# Side-chain changes in a minibinder against a putative licABCH operon regulator

The target is a putative licABCH operon regulator from Peptostreptococcaceae, possibly a single domain of it.

Target sequence: MDTGYVYEDVNVKDFFDRNLYFTDLNCKSKEEVLDFMSDALLKKDIIDEEMKKSYFEREKIATTEIGNMVSMPHGSKGNIKENKIVVGILKEPIDWEYGKVRLVIMLALNNEKILDYEQVFSNIYNKLDTTSKVVNICENKSYEKFIKLF

Starting binder, 74 residues: SEKRRIIEEAIELSDELEEAIKKGESIEKIKELERKIKEKVSQVVESRVMVFMLMVIVGLNQFDVFKRIMRRLL

Folding the sequences together gives this model.
Amino acid sequence: MDTGYVYEDVNVKDFFDRNLYFTDLNCKSKEEVLDFMSDALLKKDIIDEEMKKSYFEREKIATTEIGNMVSMPHGSKGNIKENKIVVGILKEPIDWEYGKVRLVIMLALNNEKILDYEQVFSNIYNKLDTTSKVVNICENKSYEKFIKLF
Amino acid sequence: SEKRRIIEEAIELSDELEEAIKKGESIEKIKELERKIKEKVSQVVESRVMVFMLMVIVGLNQFDVFKRIMRRLL
């Protein structure tokens, strides 16, 4: 892989946070999921209201489903103070755009820095690339076990 | 070559998308541009995860990153 960039050295596990890891969410729609998870970022002053709105706007443009009952919501407007990834495990799978989702990986990536997006997404995707892996994550419901995957 | 042409078209579309966003153009215009970008990317990238990653990068408005990766495919 040759990017021609000088990237910051990133460890994707540093973007996760025990206080941004949620299990047994009782959301009934993707909008309720987006609202809950983006509010978690807003309450910690990691994002602003414009960034929160952008998660909803992005979902209207194209689905953020990545398969295996996973969605990866992201936004592109407003302010992000630091790189964070919010993890939401739904109590029951819900309808998204094309399929069911149970694991939600919400990205709050600071666009003021050049990240090695290929490395970040590859590291995340490789842990979610089969339904079996995703089911294990959803049933373990353990931040400690989750973070050790990275 | 055909691959080169498709990559250049994707880059041109990404520039159009960046400008459309800056001008505050309609959501329908932005959706159409993203659809076209995805179509072109899918023609030159066989990996589903790479297509998804590129479209997340577009969705993050990281257009310089998108174009750099596309040019690397040449």

The target's site includes helical residues R58, K60, I61, Y117, E118, F121 and Y125, and loop residues I66, M72, H74 and S76. The binder meets it with helices 2, 3 and 4. All structures and binding effects here are computed, not measured. Each trial alters the incumbent, the best design so far, and is compared with it.

## 1. M53->F + R68->G

M53->F + R68->G leaves predicted binding about the same. On binder helix 3, F53 keeps methionine's contacts with target E118 and F121 and adds I114 as the pose shifts, but binder I57 and V65 lose target Y117. Gains and losses may cancel. Position 68, on helix 4, has no steady contact in either form. The starting design remains the incumbent.

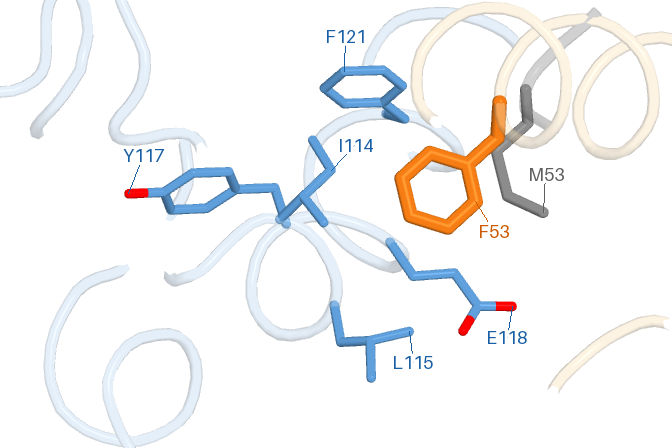
M53->F is shown with the old side chain in gray, the new one in orange, and target residues including I114, E118 and F121 in blue. These views use one predicted model apiece and draw its polar contacts as dashes; some don't hold up in repeat predictions, and the text doesn't count them.

## 2. V65->L

V65->L is predicted to weaken binding and is dropped. This helix 4 position rests against target Y117 with either residue, so the contacts do not explain the loss.

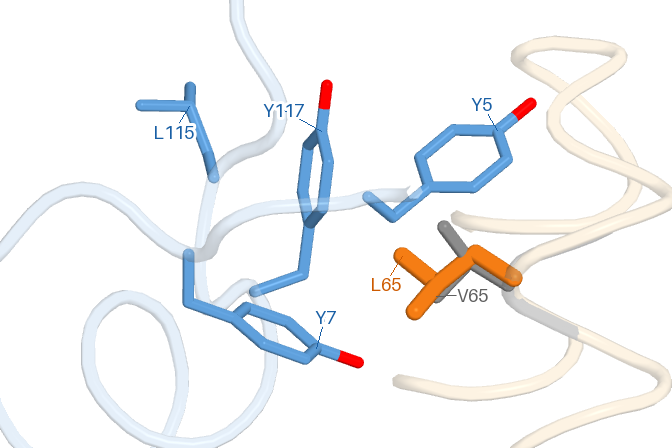
V65->L is shown with target Y5, Y7, L115 and Y117.

## 3. Q62->Y + V65->M

With Q62->Y + V65->M, the modelled interaction is essentially unchanged. In the loop before binder helix 4, Y62 retains target N111 and Y117, reaches N110, and hydrogen-bonds to the backbone of L109 and N111. M65 stays against Y117. Binder I27 loses target I61, however, and the added bonds bring no net gain. Neither change is kept.

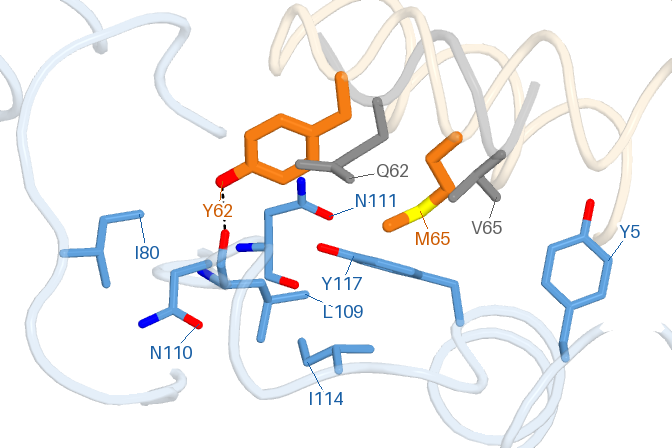
Q62->Y + V65->M is shown with target L109, N110, N111 and Y117.

## 4. S47->D

S47->D is predicted to impair binding and is discarded. The serine, in the loop before binder helix 3, has no steady target contact, and the variant cannot be placed reliably. The contacts offer no explanation.

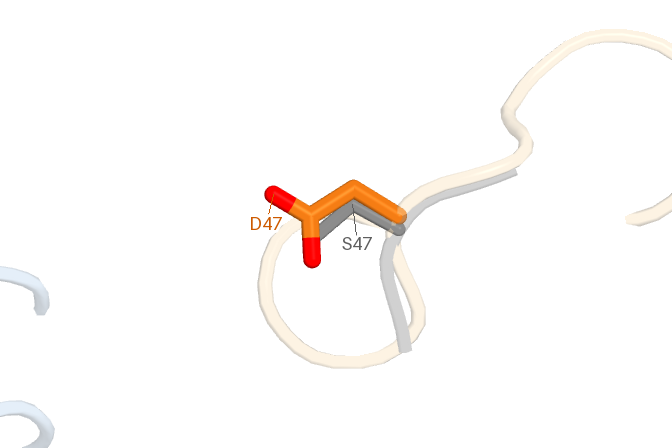
S47->D is overlaid on the earlier design's pose, with no target residue near enough to draw.

## 5. N61->V + R68->M

Predicted binding holds level with N61->V + R68->M. Valine cannot make the hydrogen bond from binder loop residue N61 to target S76, though it still touches that serine. M68 gains a contact with target Y5, which may compensate. The incumbent stands.

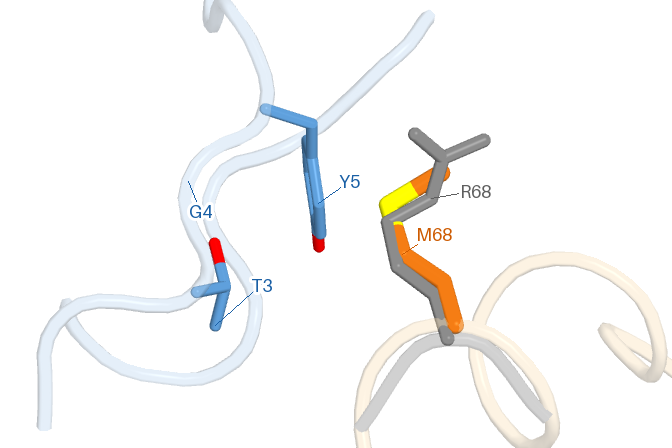
R68->M is shown with target T3, G4 and Y5.

## 6. R48->N + R72->S

The modelled interaction gets weaker with R48->N + R72->S, and the pair is dropped. Binder position 48 has no steady contact before or after. On helix 4, R72 forms a salt bridge with target E118, whereas the short, neutral serine touches T3 instead. The lost charge pair is a likely cause, although it is not tested alone.

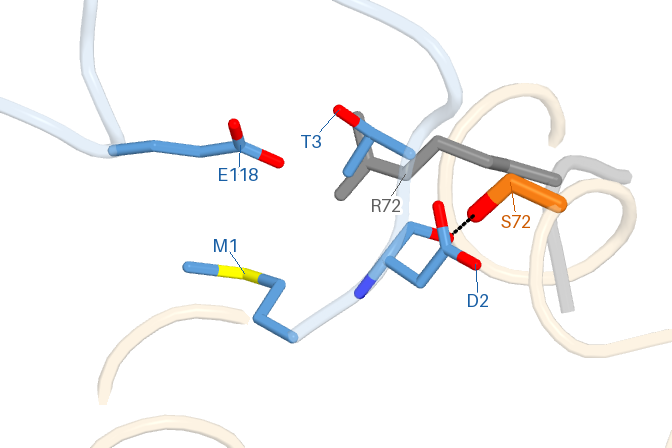
R72->S is shown with target M1, D2, T3 and E118.

## 7. M53->R

M53->R is predicted to diminish binding sharply, leaving no dependable pose, and is discarded. The methionine lies against target E118 and F121. Arginine could in principle pair with the glutamate, but the cost of burying a charge beside the aromatic ring probably dominates.

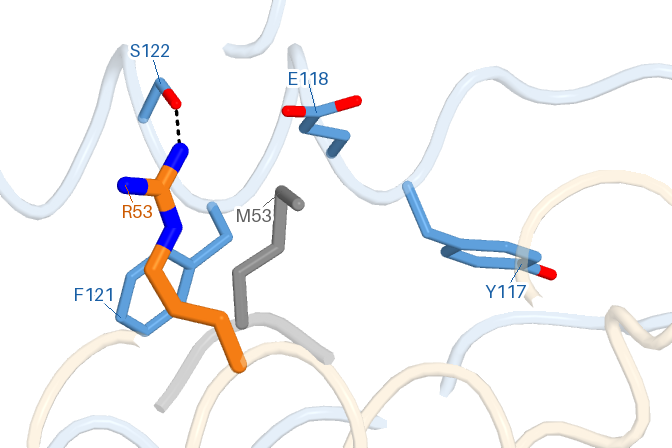
M53->R is shown with target Y117, E118, F121 and S122.

## 8. K31->E

The K31->E variant is predicted to bind far more weakly and is dropped. On binder helix 2, K31 leans on target I61; with glutamate, the binder's placement becomes uncertain. The shorter side chain may cover the isoleucine poorly, and its negative charge may suit this generally acidic target less well.

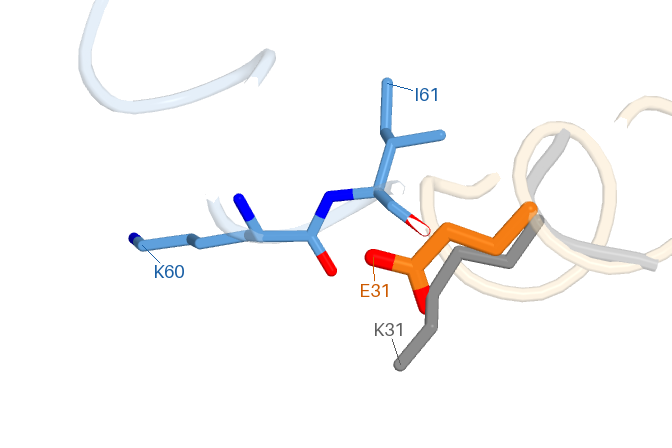
K31->E is overlaid on the earlier design's pose, beside target K60 and I61.

## 9. D64->K

D64->K has little effect on predicted binding. Neither residue at this helix 4 position makes steady contact with the target, which may be why the charge reversal is tolerated. The starting design stays in place.

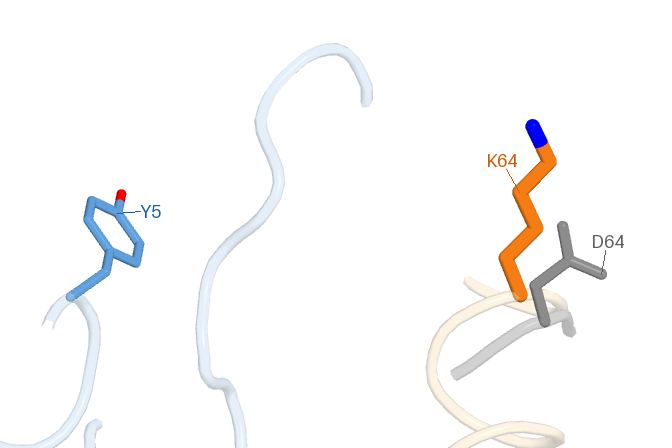
D64->K is shown with target Y5.

## 10. V49->I + M53->I

V49->I + M53->I is predicted to improve binding. On binder helix 3, I49 keeps target Y125, I53 keeps E118 and F121, and both now reach S122. Binder M50 also gains target E118, and binder F52 gains Y125. The branched nonpolar side chains appear to fit the target helix more closely, though this trial cannot separate their effects. The variant becomes the incumbent.

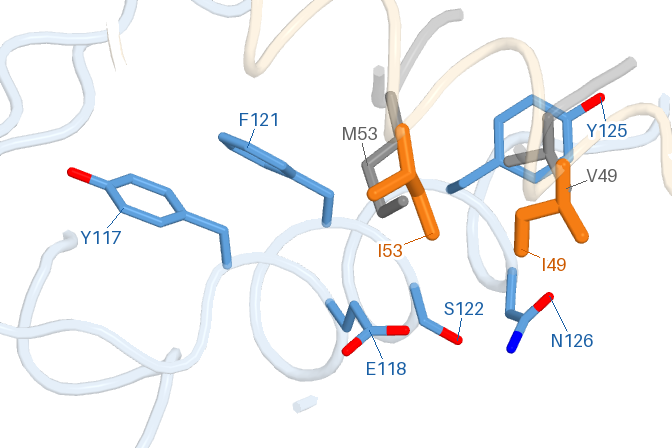
V49->I + M53->I is shown with target E118, F121, S122 and Y125.

## 11. M50->F

M50->F is predicted to impair binding. The flexible methionine on helix 3 rests against target E118, which the ring only grazes. Binder I49 also loses target S122, and binder F52 loses Y125, suggesting that the rigid ring disturbs the neighboring fit. M50 is retained.

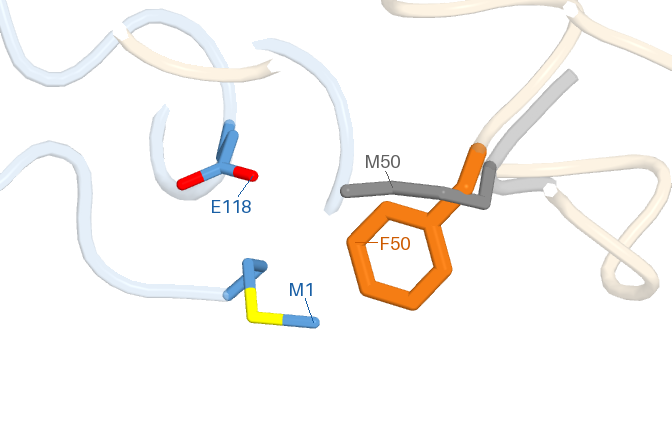
M50->F is shown with target M1 and E118.

## 12. N61->Q

The modelled interaction gets stronger with N61->Q, which is carried forward. Both amides touch and hydrogen-bond to target S76, while binder V65 and R68 lose contact with target Y5. Glutamine's extra length may ease the loop's geometry, but the contacts do not account for the gain.

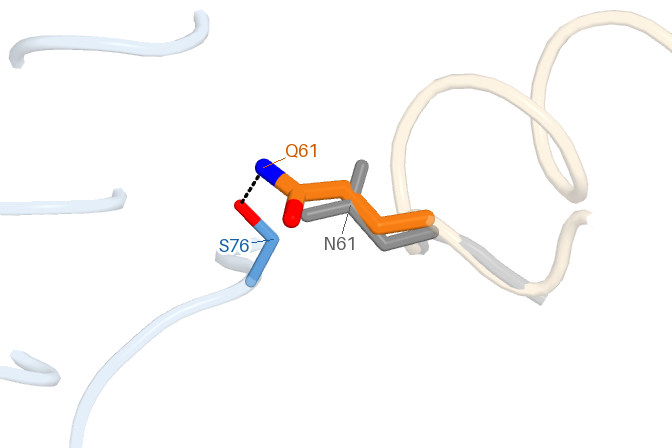
N61->Q is shown with target S76.

## 13. V56->A + G59->D

V56->A + G59->D is predicted to weaken binding severely, and no reliable pose emerges. On helix 3, V56 nestles against target M72, H74 and F121, while G59 just brushes R58, H74 and S76. Alanine removes nonpolar bulk, and aspartate adds size and charge where there may be little room. Either could be responsible, and both are discarded.

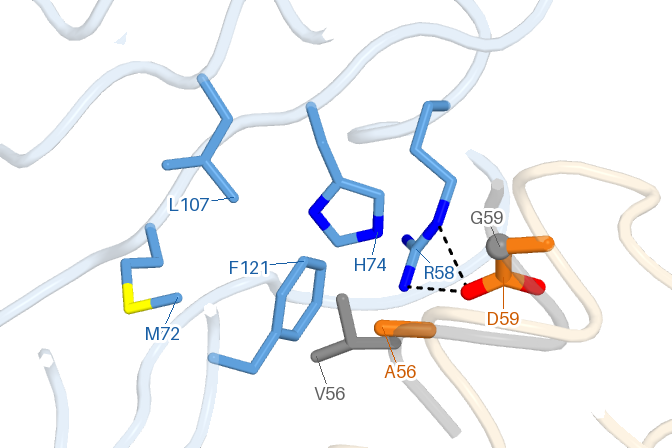
V56->A + G59->D is shown with target R58, M72, H74, L107 and F121.

## 14. V65->L

On the present incumbent, V65->L is again predicted to diminish binding. Leucine still meets target Y117, but binder V56 loses target M72 and binder I57 loses Y117. Its shape may nudge helix 3 out of place; length alone seems an unlikely cause, since methionine is tolerated alongside Y62. V65 stays.

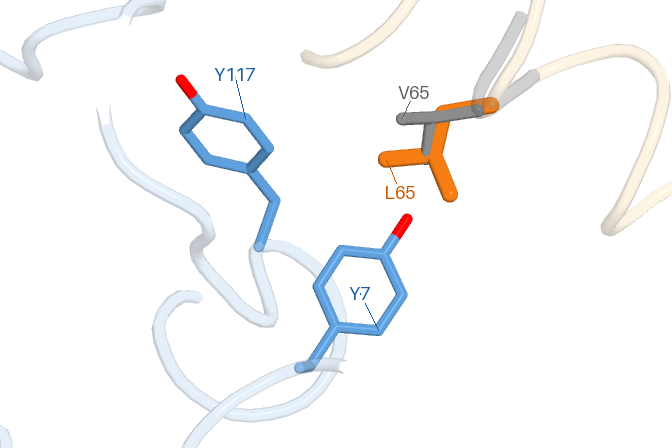
V65->L is shown with target Y7 and Y117.

## 15. V56->L

V56->L makes no clear difference to predicted binding. Leucine keeps target H74 and F121 and trades M72 for L107, so this patch seems to accept either aliphatic residue. The incumbent keeps valine.

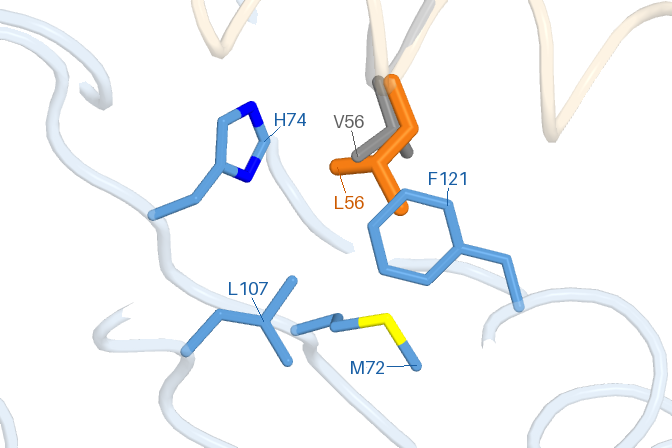
V56->L is shown with target M72, H74, L107 and F121.

## 16. I69->N

With I69->N, the binder is predicted to bind more weakly. The helix 4 isoleucine lies against target E118, whereas asparagine touches M1 instead, and binder V56 loses target M72. Nonpolar bulk here probably helps seat the helices. The change is dropped.

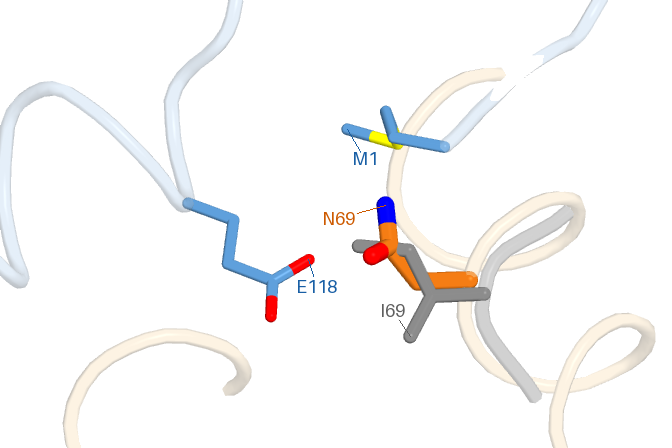
I69->N is shown with target M1 and E118.

## 17. R4->E + I49->V

R4->E + I49->V leaves the modelled interaction about level and is not kept. Position 4, on binder helix 1, has no steady contact either way. V49 keeps target Y125 but gives up S122. Unless E4 masks a loss, this suggests that I53 supplies more of the predicted gain in trial 10 than I49.

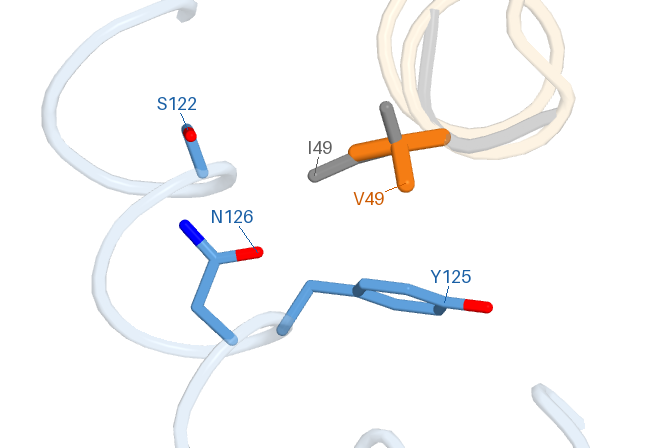
I49->V is shown with target S122, Y125 and N126.

## 18. F52->N

F52->N is predicted to boost binding and gives a new incumbent. On helix 3, the phenylalanine contacts target I66, M72 and Y125. Asparagine keeps only I66 but hydrogen-bonds to its backbone. The pose shifts: binder I49 and I53 gain target I66, and binder M50 moves from E118 to Y125, while helix 2 loses some contact with target K60 and I61. A small amide may satisfy the loop backbone while letting its nonpolar neighbors close in.

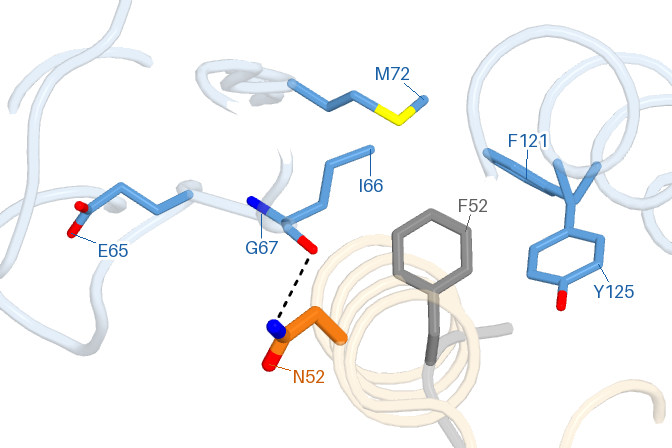
F52->N is shown with target E65, I66, G67, M72 and Y125.

## 19. I53->A + M55->R

I53->A + M55->R is predicted to weaken binding and is dropped. On helix 3, alanine keeps target Y125 but loses I66 and F121. M55 only skims target R58, whereas R55 hydrogen-bonds to the backbone of T63 and E65, and the pose shifts. Lost nonpolar contact may outweigh the new bonds, though neither change is isolated.

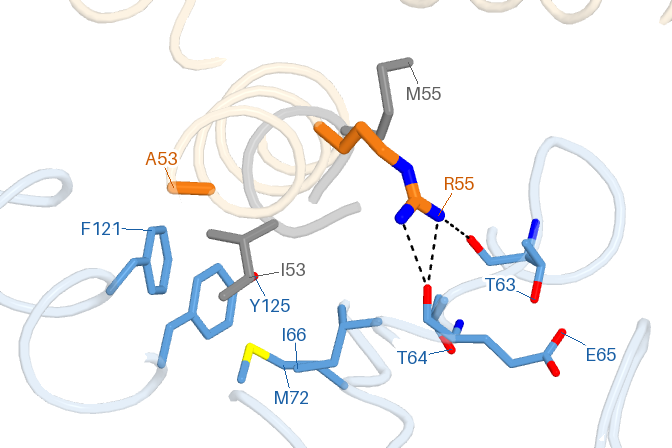
I53->A + M55->R is shown with target T63, E65, I66, F121 and Y125.

## What the predictions favor

The best design comes from trial 18 and carries V49->I + F52->N + M53->I + N61->Q. It is predicted to bind far more tightly than the start, with a confidently modelled interface.

Final sequence: SEKRRIIEEAIELSDELEEAIKKGESIEKIKELERKIKEKVSQVVESRIMVNILMVIVGLQQFDVFKRIMRRLL

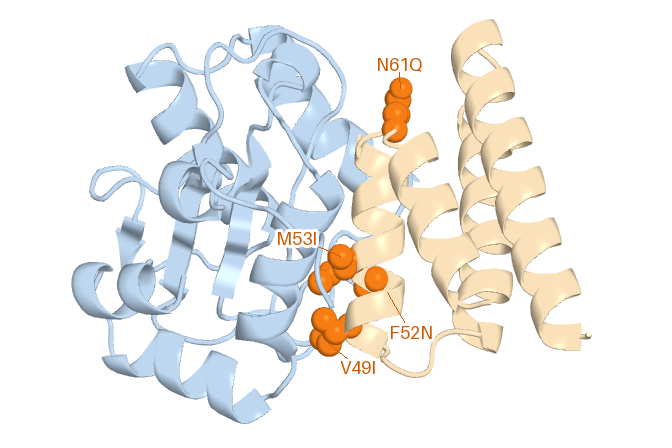
The final complex shows the target in pale blue, the binder in pale orange, and side chains that differ from the start as orange spheres.

The predictions favor a nonpolar face on binder helix 3, where I49, M50, I53, V56, I57 and L60 together cover target I66, H74, Y117, F121 and Y125. Isoleucine suits position 53, and either valine or leucine suits 56. Position 52 favors a small amide that bonds to the target's I66 backbone. In the binder's loop, Q62 hydrogen-bonds to target N111, and glutamine is favored over asparagine at 61, although it has no steady contact in the final pose.

On helix 4, the favored arrangement sets V65 against target Y117 and surrounds target E118 with nonpolar I69 and salt bridges from R68 and R72. On helix 2, I27 and K31 cover target I61, and E34 pairs with target R58.

The binder changes most strongly disfavored are arginine at 53, glutamate at 31, and V56->A + G59->D. The predictions also argue against aspartate at 47, phenylalanine at 50, leucine at 65, asparagine at 69, and the pairs R48->N + R72->S and I53->A + M55->R.